The starting design is a 118-residue nanobody that sits side-on against an Rrf2 family transcriptional regulator from the Cyanobacteriota/Melainabacteria group, using framework as well as loops. Structures and binding changes alike are computed here, not measured.

Target: MKLSTKGRYGVTAMFDLATYGNGSPIGAAEISKRQGISLSYLEQLLSKLRQAGLVKTVRGPSGGYALAKQPKQISIGDIVRATDGPVALASCVSSKACCPKSGCCSTKELWQNLSAKVSKLLNQTKLADLCKPKGSKK

Starting nanobody: EVQLQESGGGLVQAGGSLRLSCAASGSISDDYLMGWYRQAPGKQREVVAVINSGGKTYYVDSVKGRFTISRDNAKNTVYLQMNSLKPEDTAVYYCNVRNVENFEDQEWGKGTLVTVSS

Backbone model:
Amino acid sequence: MKLSTKGRYGVTAMFDLATYGNGSPIGAAEISKRQGISLSYLEQLLSKLRQAGLVKTVRGPSGGYALAKQPKQISIGDIVRATDGPVALASCVSSKACCPKSGCCSTKELWQNLSAKVSKLLNQTKLADLCKPKGSKK
Amino acid sequence: EVQLQESGGGLVQAGGSLRLSCAASGSISDDYLMGWYRQAPGKQREVVAVINSGGKTYYVDSVKGRFTISRDNAKNTVYLQMNSLKPEDTAVYYCNVRNVENFEDQEWGKGTLVTVSS
Repeated sequence: MKLSTKGRYGVTAMFDLATYGNGSPIGAAEISKRQGISLSYLEQLLSKLRQAGLVKTVRGPSGGYALAKQPKQISIGDIVRATDGPVALASCVSSKACCPKSGCCSTKELWQNLSAKVSKLLNQTKLADLCKPKGSKK
Repeated sequence: EVQLQESGGGLVQAGGSLRLSCAASGSISDDYLMGWYRQAPGKQREVVAVINSGGKTYYVDSVKGRFTISRDNAKNTVYLQMNSLKPEDTAVYYCNVRNVENFEDQEWGKGTLVTVSS
């Protein structure tokens, strides 16, 4: 079980902006080179992040992308939803018409509960938390 | 208010080394990133290296393996060891401290000039 590349690279791009940027814009080509994400794929992710209000664009020769909110106001859940959609660990969680067979319906509550727990963890984790020292004390 | 004082810049021949220091006045919490940025004549200011309070480091690719950022939290000081210097490293080097939760809470040093001659 793994998060898609859309979600992972979306978080990576936001982390790059938070860590290497100081509130000033960074060009997509620079992020692409630094993070090893193809430029065209990164621009698709940045477009989704901009549409979700998580990044803003600045025009001109010194332009690029910057965070649209402070890092404490941005959850990892926000980024994943913007780039990859709601957390759903099985297709039947995201759709009422998942399966006509009774076996699918019998396990749907399991997948709903697990998906909700994953979503809660991602929503409780802020972008700012990734910029702090690793590990909690104790 | 945090105030930053850089030192260690100067003129050096290609292949040489310099060590930059940046002392911050006041207390710096775990919420702060410290780092070095540089601006060559006619160029935009660019990131060189960033370090968090726990010692995790981040480098731009052009300096990896040549530059080392380090931080002494007891002294509120960040260092940049620059080895194998190249003429393209010539720039004014600026120290930055930035609150990771709120980027409006940041400060810049006045800069120290590094000139690398061929």

Numbering is sequential along each chain, with no antibody scheme. In CDR3, Arg98 hydrogen-bonds to the backbone of target Ala18 and Thr19, Val100 rests on Cys131 and Lys132, Glu101 spans Lys72 and Lys132, and Phe103 lies against Gly23 and Pro71. Tyr58 of CDR2 covers target Phe15, Thr19 and Tyr20, while framework Tyr37, Gln44 and Val47 meet target Asn22, Ser62 and Tyr20, respectively. Each candidate is made from, and compared with, the best design so far, called the reference.

## Candidate 1: Glu101Trp/Asn102Gly

With Glu101Trp/Asn102Gly, binding would probably be severely compromised. No reliable pose emerges. Asn102 only grazes target Gln70, but Glu101 forms a salt bridge with target Lys132 that tryptophan cannot make. Glycine may also loosen the loop.

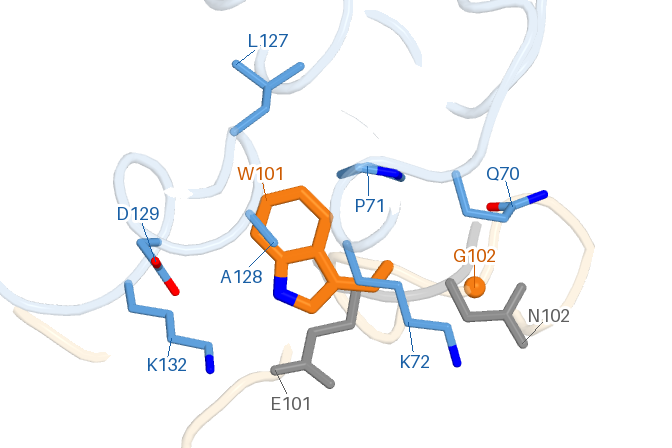
Glu101Trp/Asn102Gly on the reference pose, with old side chains gray, new ones orange, and target residues including Gln70, Lys72 and Lys132 blue. Dashes in these pictures mark polar contacts in a single prediction; the description keeps to bonds found in a majority of the models.

## Candidate 2: Leu33Arg/Val100Ile

Given Leu33Arg/Val100Ile, the nanobody is predicted to bind far less readily. It cannot be placed with confidence. Leu33 in CDR1 skims target Ala18, Thr19 and Cys131, where a long, charged arginine may be hard to accommodate. Isoleucine adds just one carbon at position 100.

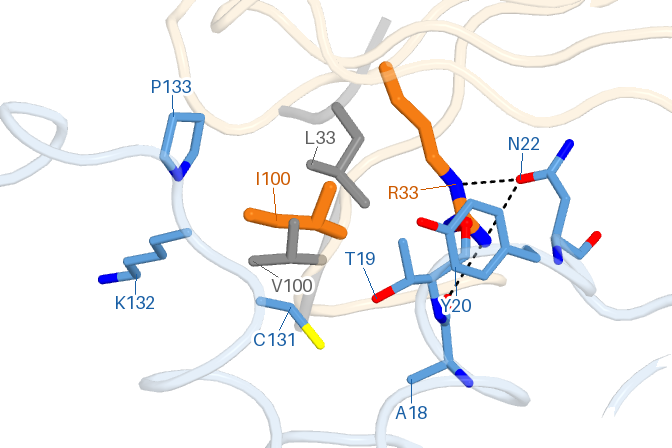
Leu33Arg/Val100Ile near target Ala18, Thr19, Cys131 and Lys132.

## Candidate 3: Tyr58Trp/Asn102Tyr

The computed outcome of Tyr58Trp/Asn102Tyr is essentially no change, so the reference stays. Tryptophan covers the same target patch as Tyr58, and Tyr102 settles against target Gln70 and Lys72. Binder Asn52 gains a hydrogen bond to the target backbone at Cys131 while Arg98 loses one at Thr19, perhaps an even trade.

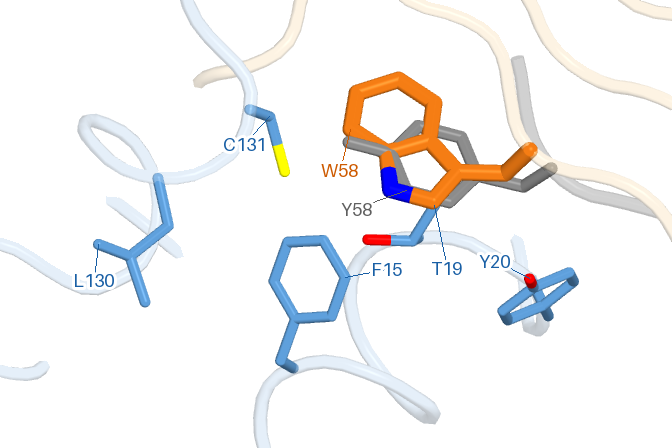
Tyr58Trp with target Phe15, Thr19 and Tyr20.

## Candidate 4: Leu33Met/Val50Leu/Val100Ile

Leu33Met/Val50Leu/Val100Ile is modelled as affinity-enhancing and becomes the reference. In CDR2, the longer Leu50 lies against target Thr19, which valine scarcely reaches, and binder Tyr37 gains a hydrogen bond to target Asn22. Met33 only brushes Thr19, and Ile100 keeps valine's partners. Better filling around Thr19 is a plausible reason, though the three replacements arrive together.

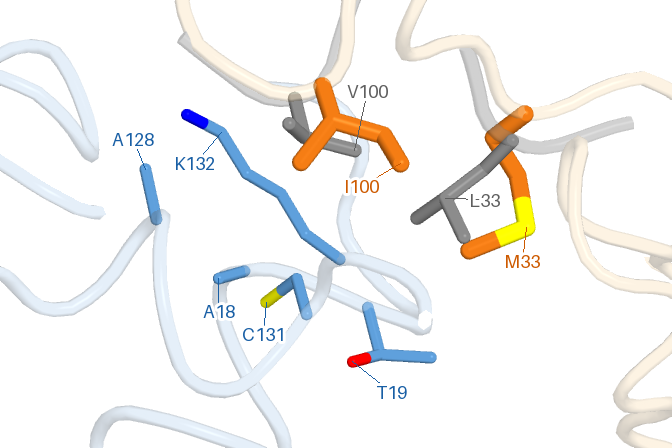
Leu33Met/Val100Ile beside target Thr19, Cys131 and Lys132.

## Candidate 5: Ser53Ala/Asn102Tyr

Carrying Ser53Ala/Asn102Tyr, the nanobody is expected to bind like the reference, and neither replacement is kept. Position 53 stays at the fringe of target Pro133. Tyr102 contacts and hydrogen-bonds to target Lys72, but binder Asp31 loses its bond to target Ser136, which may cancel the benefit.

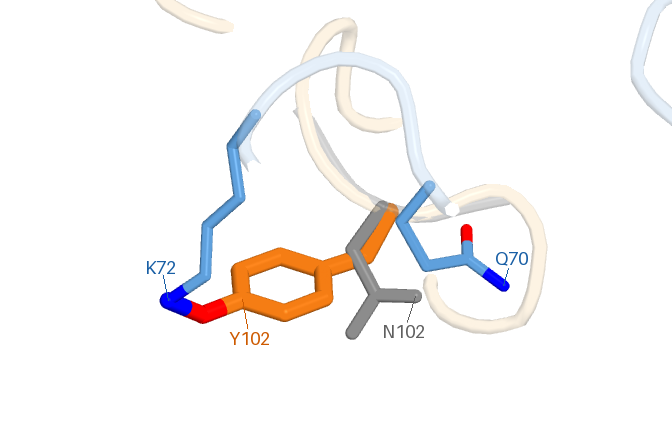
Asn102Tyr with target Gln70 and Lys72.

## Candidate 6: Ile100Trp

The Ile100Trp replacement hurts predicted binding. Tryptophan adds a hydrogen bond to the backbone of target Cys131 but gives up the packing against Lys132, and binder Asp31 again loses its bond to target Ser136. The indole seems too bulky for this spot.

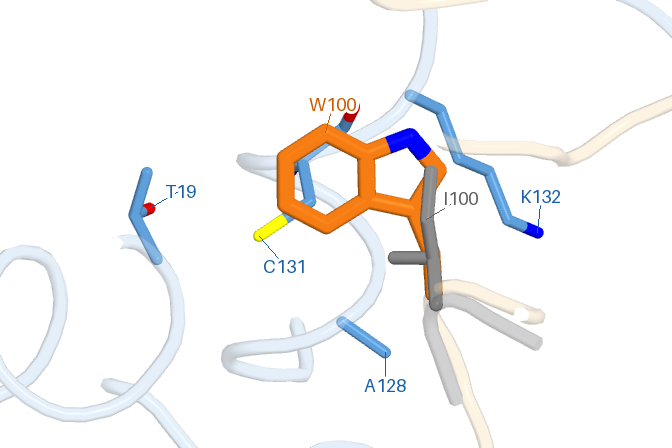
Ile100Trp near target Ala128, Cys131 and Lys132.

## Candidate 7: Met33Ile/Leu50Val

If Met33Ile/Leu50Val were adopted, binding would be expected to suffer badly. There is no dependable pose to inspect. Shortening Leu50 presumably weakens its contact with target Thr19, yet the starting design docks with Val50. That casts suspicion on the beta-branched Ile33, or on the combination.

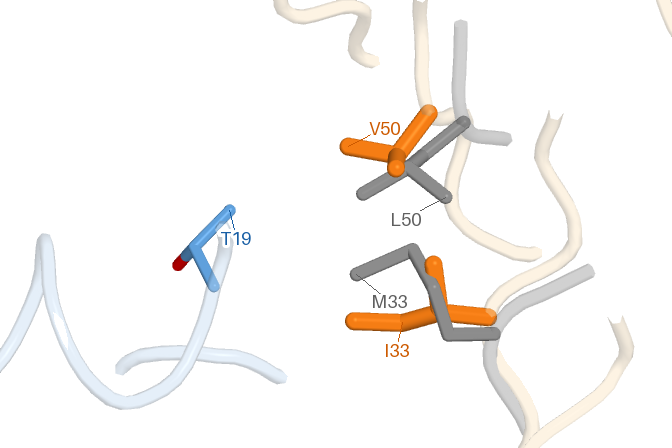
Met33Ile/Leu50Val around target Thr19.

## Candidate 8: Tyr58Phe/Phe103Tyr/Gln106His

With Tyr58Phe/Phe103Tyr/Gln106His, the modelled nanobody binds less readily. Phe58 keeps tyrosine's contacts. Tyr103 gains a hydrogen bond to the backbone of target Ala18 but leaves Leu67, and His106 drops glutamine's hydrogen bond to target Asn22. The two CDR3 replacements look the likelier causes.

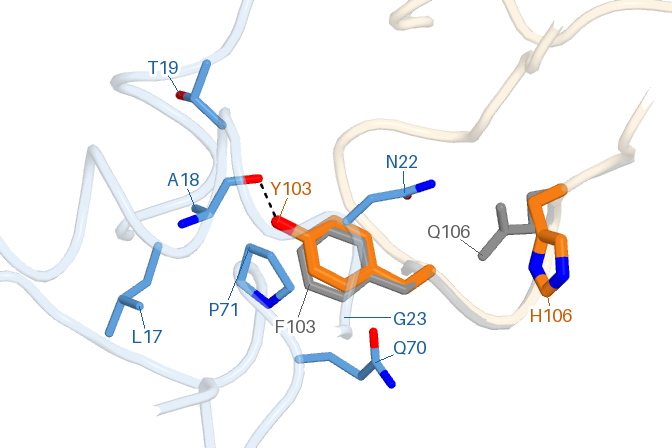
Phe103Tyr/Gln106His with target Ala18, Asn22, Gly23 and Pro71.

## Candidate 9: Asn96Leu/Glu104Tyr/Gln106Tyr

The predicted result of Asn96Leu/Glu104Tyr/Gln106Tyr is a large loss of binding. The pose becomes uncertain. In the reference, Gln106 bonds to target Asn22, while Asn96 and Glu104 lightly touch target Asn22 and Gln70, respectively. Bulkier, greasier side chains probably suit these amides poorly.

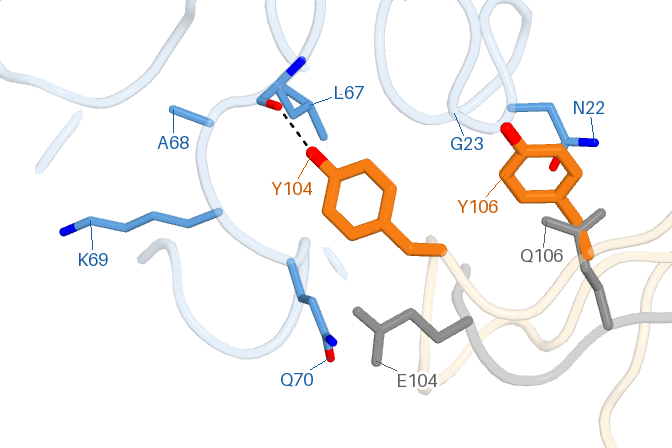
Glu104Tyr/Gln106Tyr near target Asn22, Leu67 and Gln70.

## Candidate 10: Ile100Val

Ile100Val registers as affinity-enhancing in the prediction and gives the new reference. Both side chains lie on target Cys131 and Lys132, so the contacts do not explain the gain. This isolated reversion suggests that candidate 4 owes its advantage to Met33, Leu50 or both, which are retained.

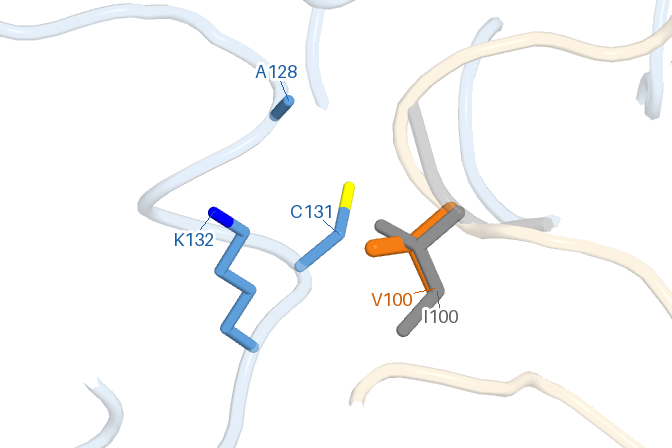
Ile100Val with target Ala128, Cys131 and Lys132.

## Candidate 11: Tyr58Met/Val100Lys/Asn102Tyr

Carrying Tyr58Met/Val100Lys/Asn102Tyr, the nanobody is computed to bind far worse than the reference. No convincing complex results. Lys100 would put a positive charge beside target Lys132, and Met58 removes the ring facing target Phe15 and Tyr20. Tyr102 is less suspect, since it appears in two neutral candidates.

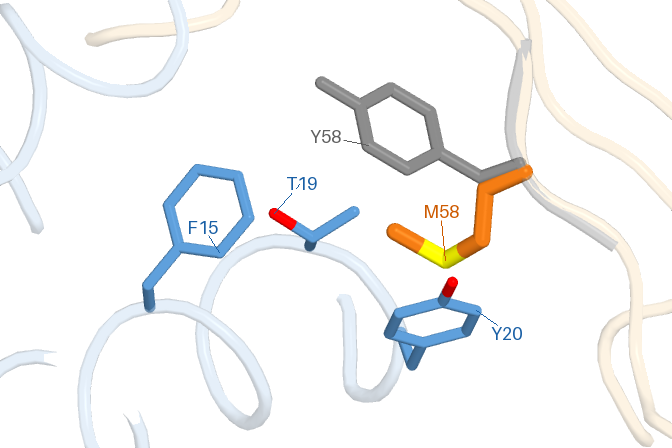
Tyr58Met on the reference pose, with target Phe15, Thr19 and Tyr20.

## Candidate 12: Ser53Ile/Glu101Tyr/Glu104Asn

The Ser53Ile/Glu101Tyr/Glu104Asn change sharply reduces modelled binding. Its placement is unresolved. Ser53 and Glu104 make only glancing contacts in the reference, so losing the salt bridge from Glu101 to target Lys132 is the most natural explanation, though unproven.

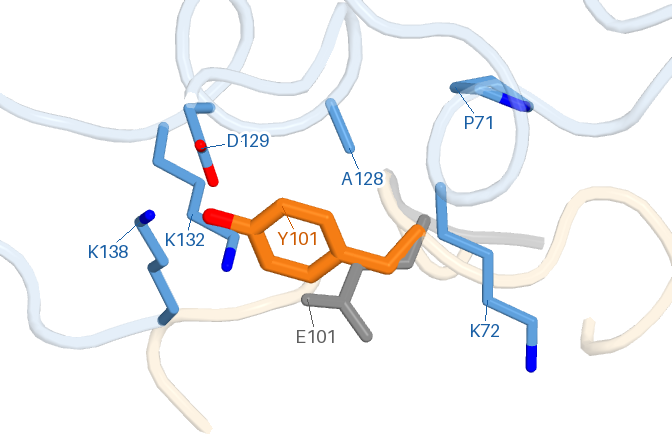
Glu101Tyr on the reference pose, near target Lys72, Ala128 and Lys132.

## Candidate 13: Ser53Val/Arg98Ala/Glu101Met

Were Ser53Val/Arg98Ala/Glu101Met introduced, much weaker binding would be expected. Again the pose is unreliable. Alanine cannot supply the hydrogen bonds that Arg98 makes to target Ala18, Thr19 and Asn22, and Met101 has no charge to offer target Lys132. Either loss could matter.

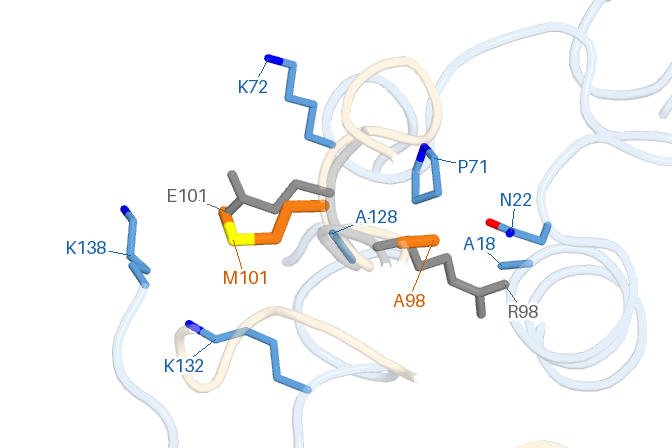
Arg98Ala/Glu101Met with target Ala18, Asn22, Lys72 and Lys132.

## Candidate 14: Glu101Phe/Phe103Pro

Bearing Glu101Phe/Phe103Pro, the nanobody is predicted to engage the target much less readily. It finds no well-defined pose. The Glu101 charge goes, as does the ring that Phe103 sets among target Ala18, Asn22, Gly23, Leu67 and Pro71. Proline also lacks an amide hydrogen, which may break this position's backbone bond to target Gln70.

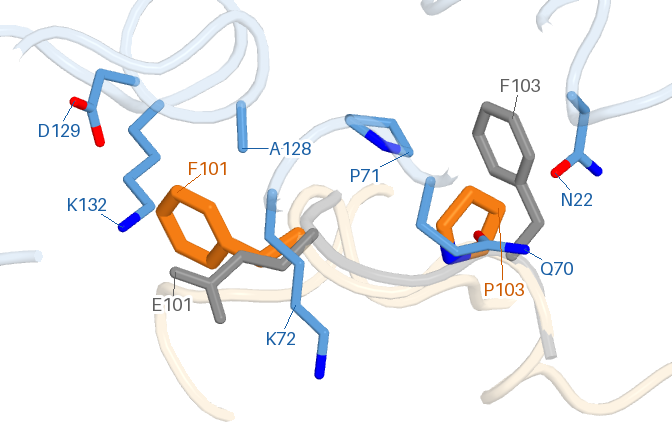
Glu101Phe/Phe103Pro on the reference pose, with target Gln70, Pro71, Lys72 and Lys132.

## Candidate 15: Ser53Thr/Asn102Gln

The computed outcome of Ser53Thr/Asn102Gln is an improvement, and both replacements enter the reference. Gln102 keeps the contact with target Gln70 and adds a hydrogen bond to Lys72, while Thr53 still only skims target Pro133. Binder Asp30 picks up target Pro133 and Ser136, and Asn52 bonds to the target Cys131 backbone, although binder Asp31 and Gln44 lose some packing. Tyr102 also bonds to Lys72 in candidate 5 without net gain, so that bond alone may not be the explanation.

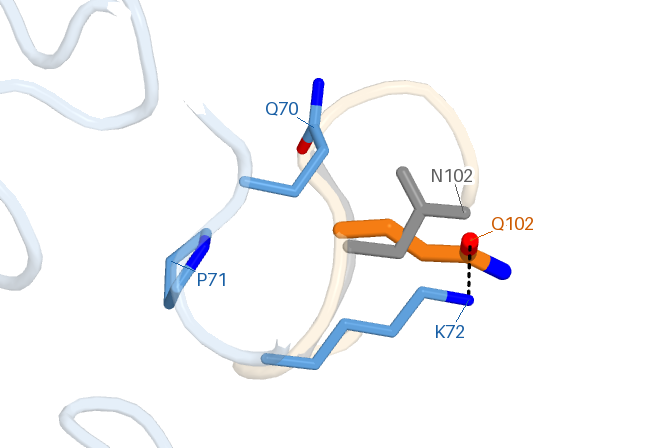
Asn102Gln beside target Gln70, Pro71 and Lys72.

## Candidate 16: Asp31Glu

Asp31Glu is modelled as roughly affinity-neutral and is not kept. The CDR1 aspartate forms a salt bridge with target Lys132, whereas glutamate hardly meets it. That bridge seems dispensable, perhaps because binder Glu101 already pairs with the same lysine.

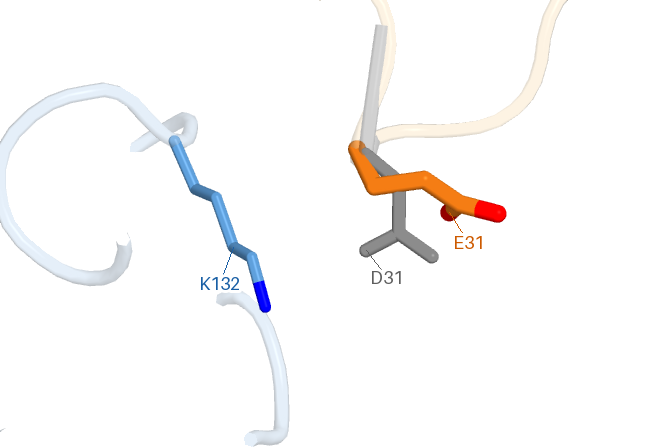
Asp31Glu with target Lys132.

## What the target wants

The best design overall is candidate 15, which carries Leu33Met/Val50Leu/Ser53Thr/Asn102Gln. It is predicted to bind far better than the start, with a confidently modelled interface.

Final nanobody: EVQLQESGGGLVQAGGSLRLSCAASGSISDDYMMGWYRQAPGKQREVVALINTGGKTYYVDSVKGRFTISRDNAKNTVYLQMNSLKPEDTAVYYCNVRNVEQFEDQEWGKGTLVTVSS

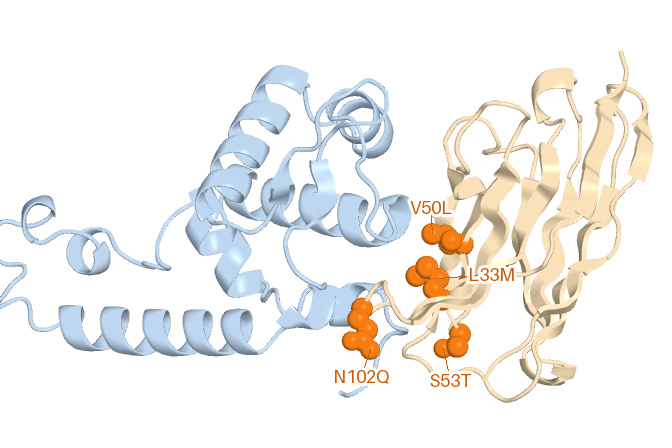
The final complex, with the target pale blue, the binder pale orange and side chains that differ from the start as orange spheres.

The predictions favor keeping the CDR3 core: Arg98 bonding to the target backbone at Ala18 and Thr19, a compact Val100 on target Cys131 and Lys132, an acidic Glu101 between target Lys72 and Lys132, and Phe103 against target Leu67 and Pro71. Of these, only position 100 is tested alone. Every candidate lacking Glu101 fares far worse, but each carries other replacements too.

Around that core, they favor an aromatic ring at binder position 58, Met33 with Leu50 near target Thr19, Thr53 together with Gln102, and a polar Gln106 facing target Asn22. They argue against bulk or positive charge at binder position 100, arginine or isoleucine at 33, proline at 103, and trading the polar contacts of Arg98, Glu101 or Gln106 for hydrophobic ones.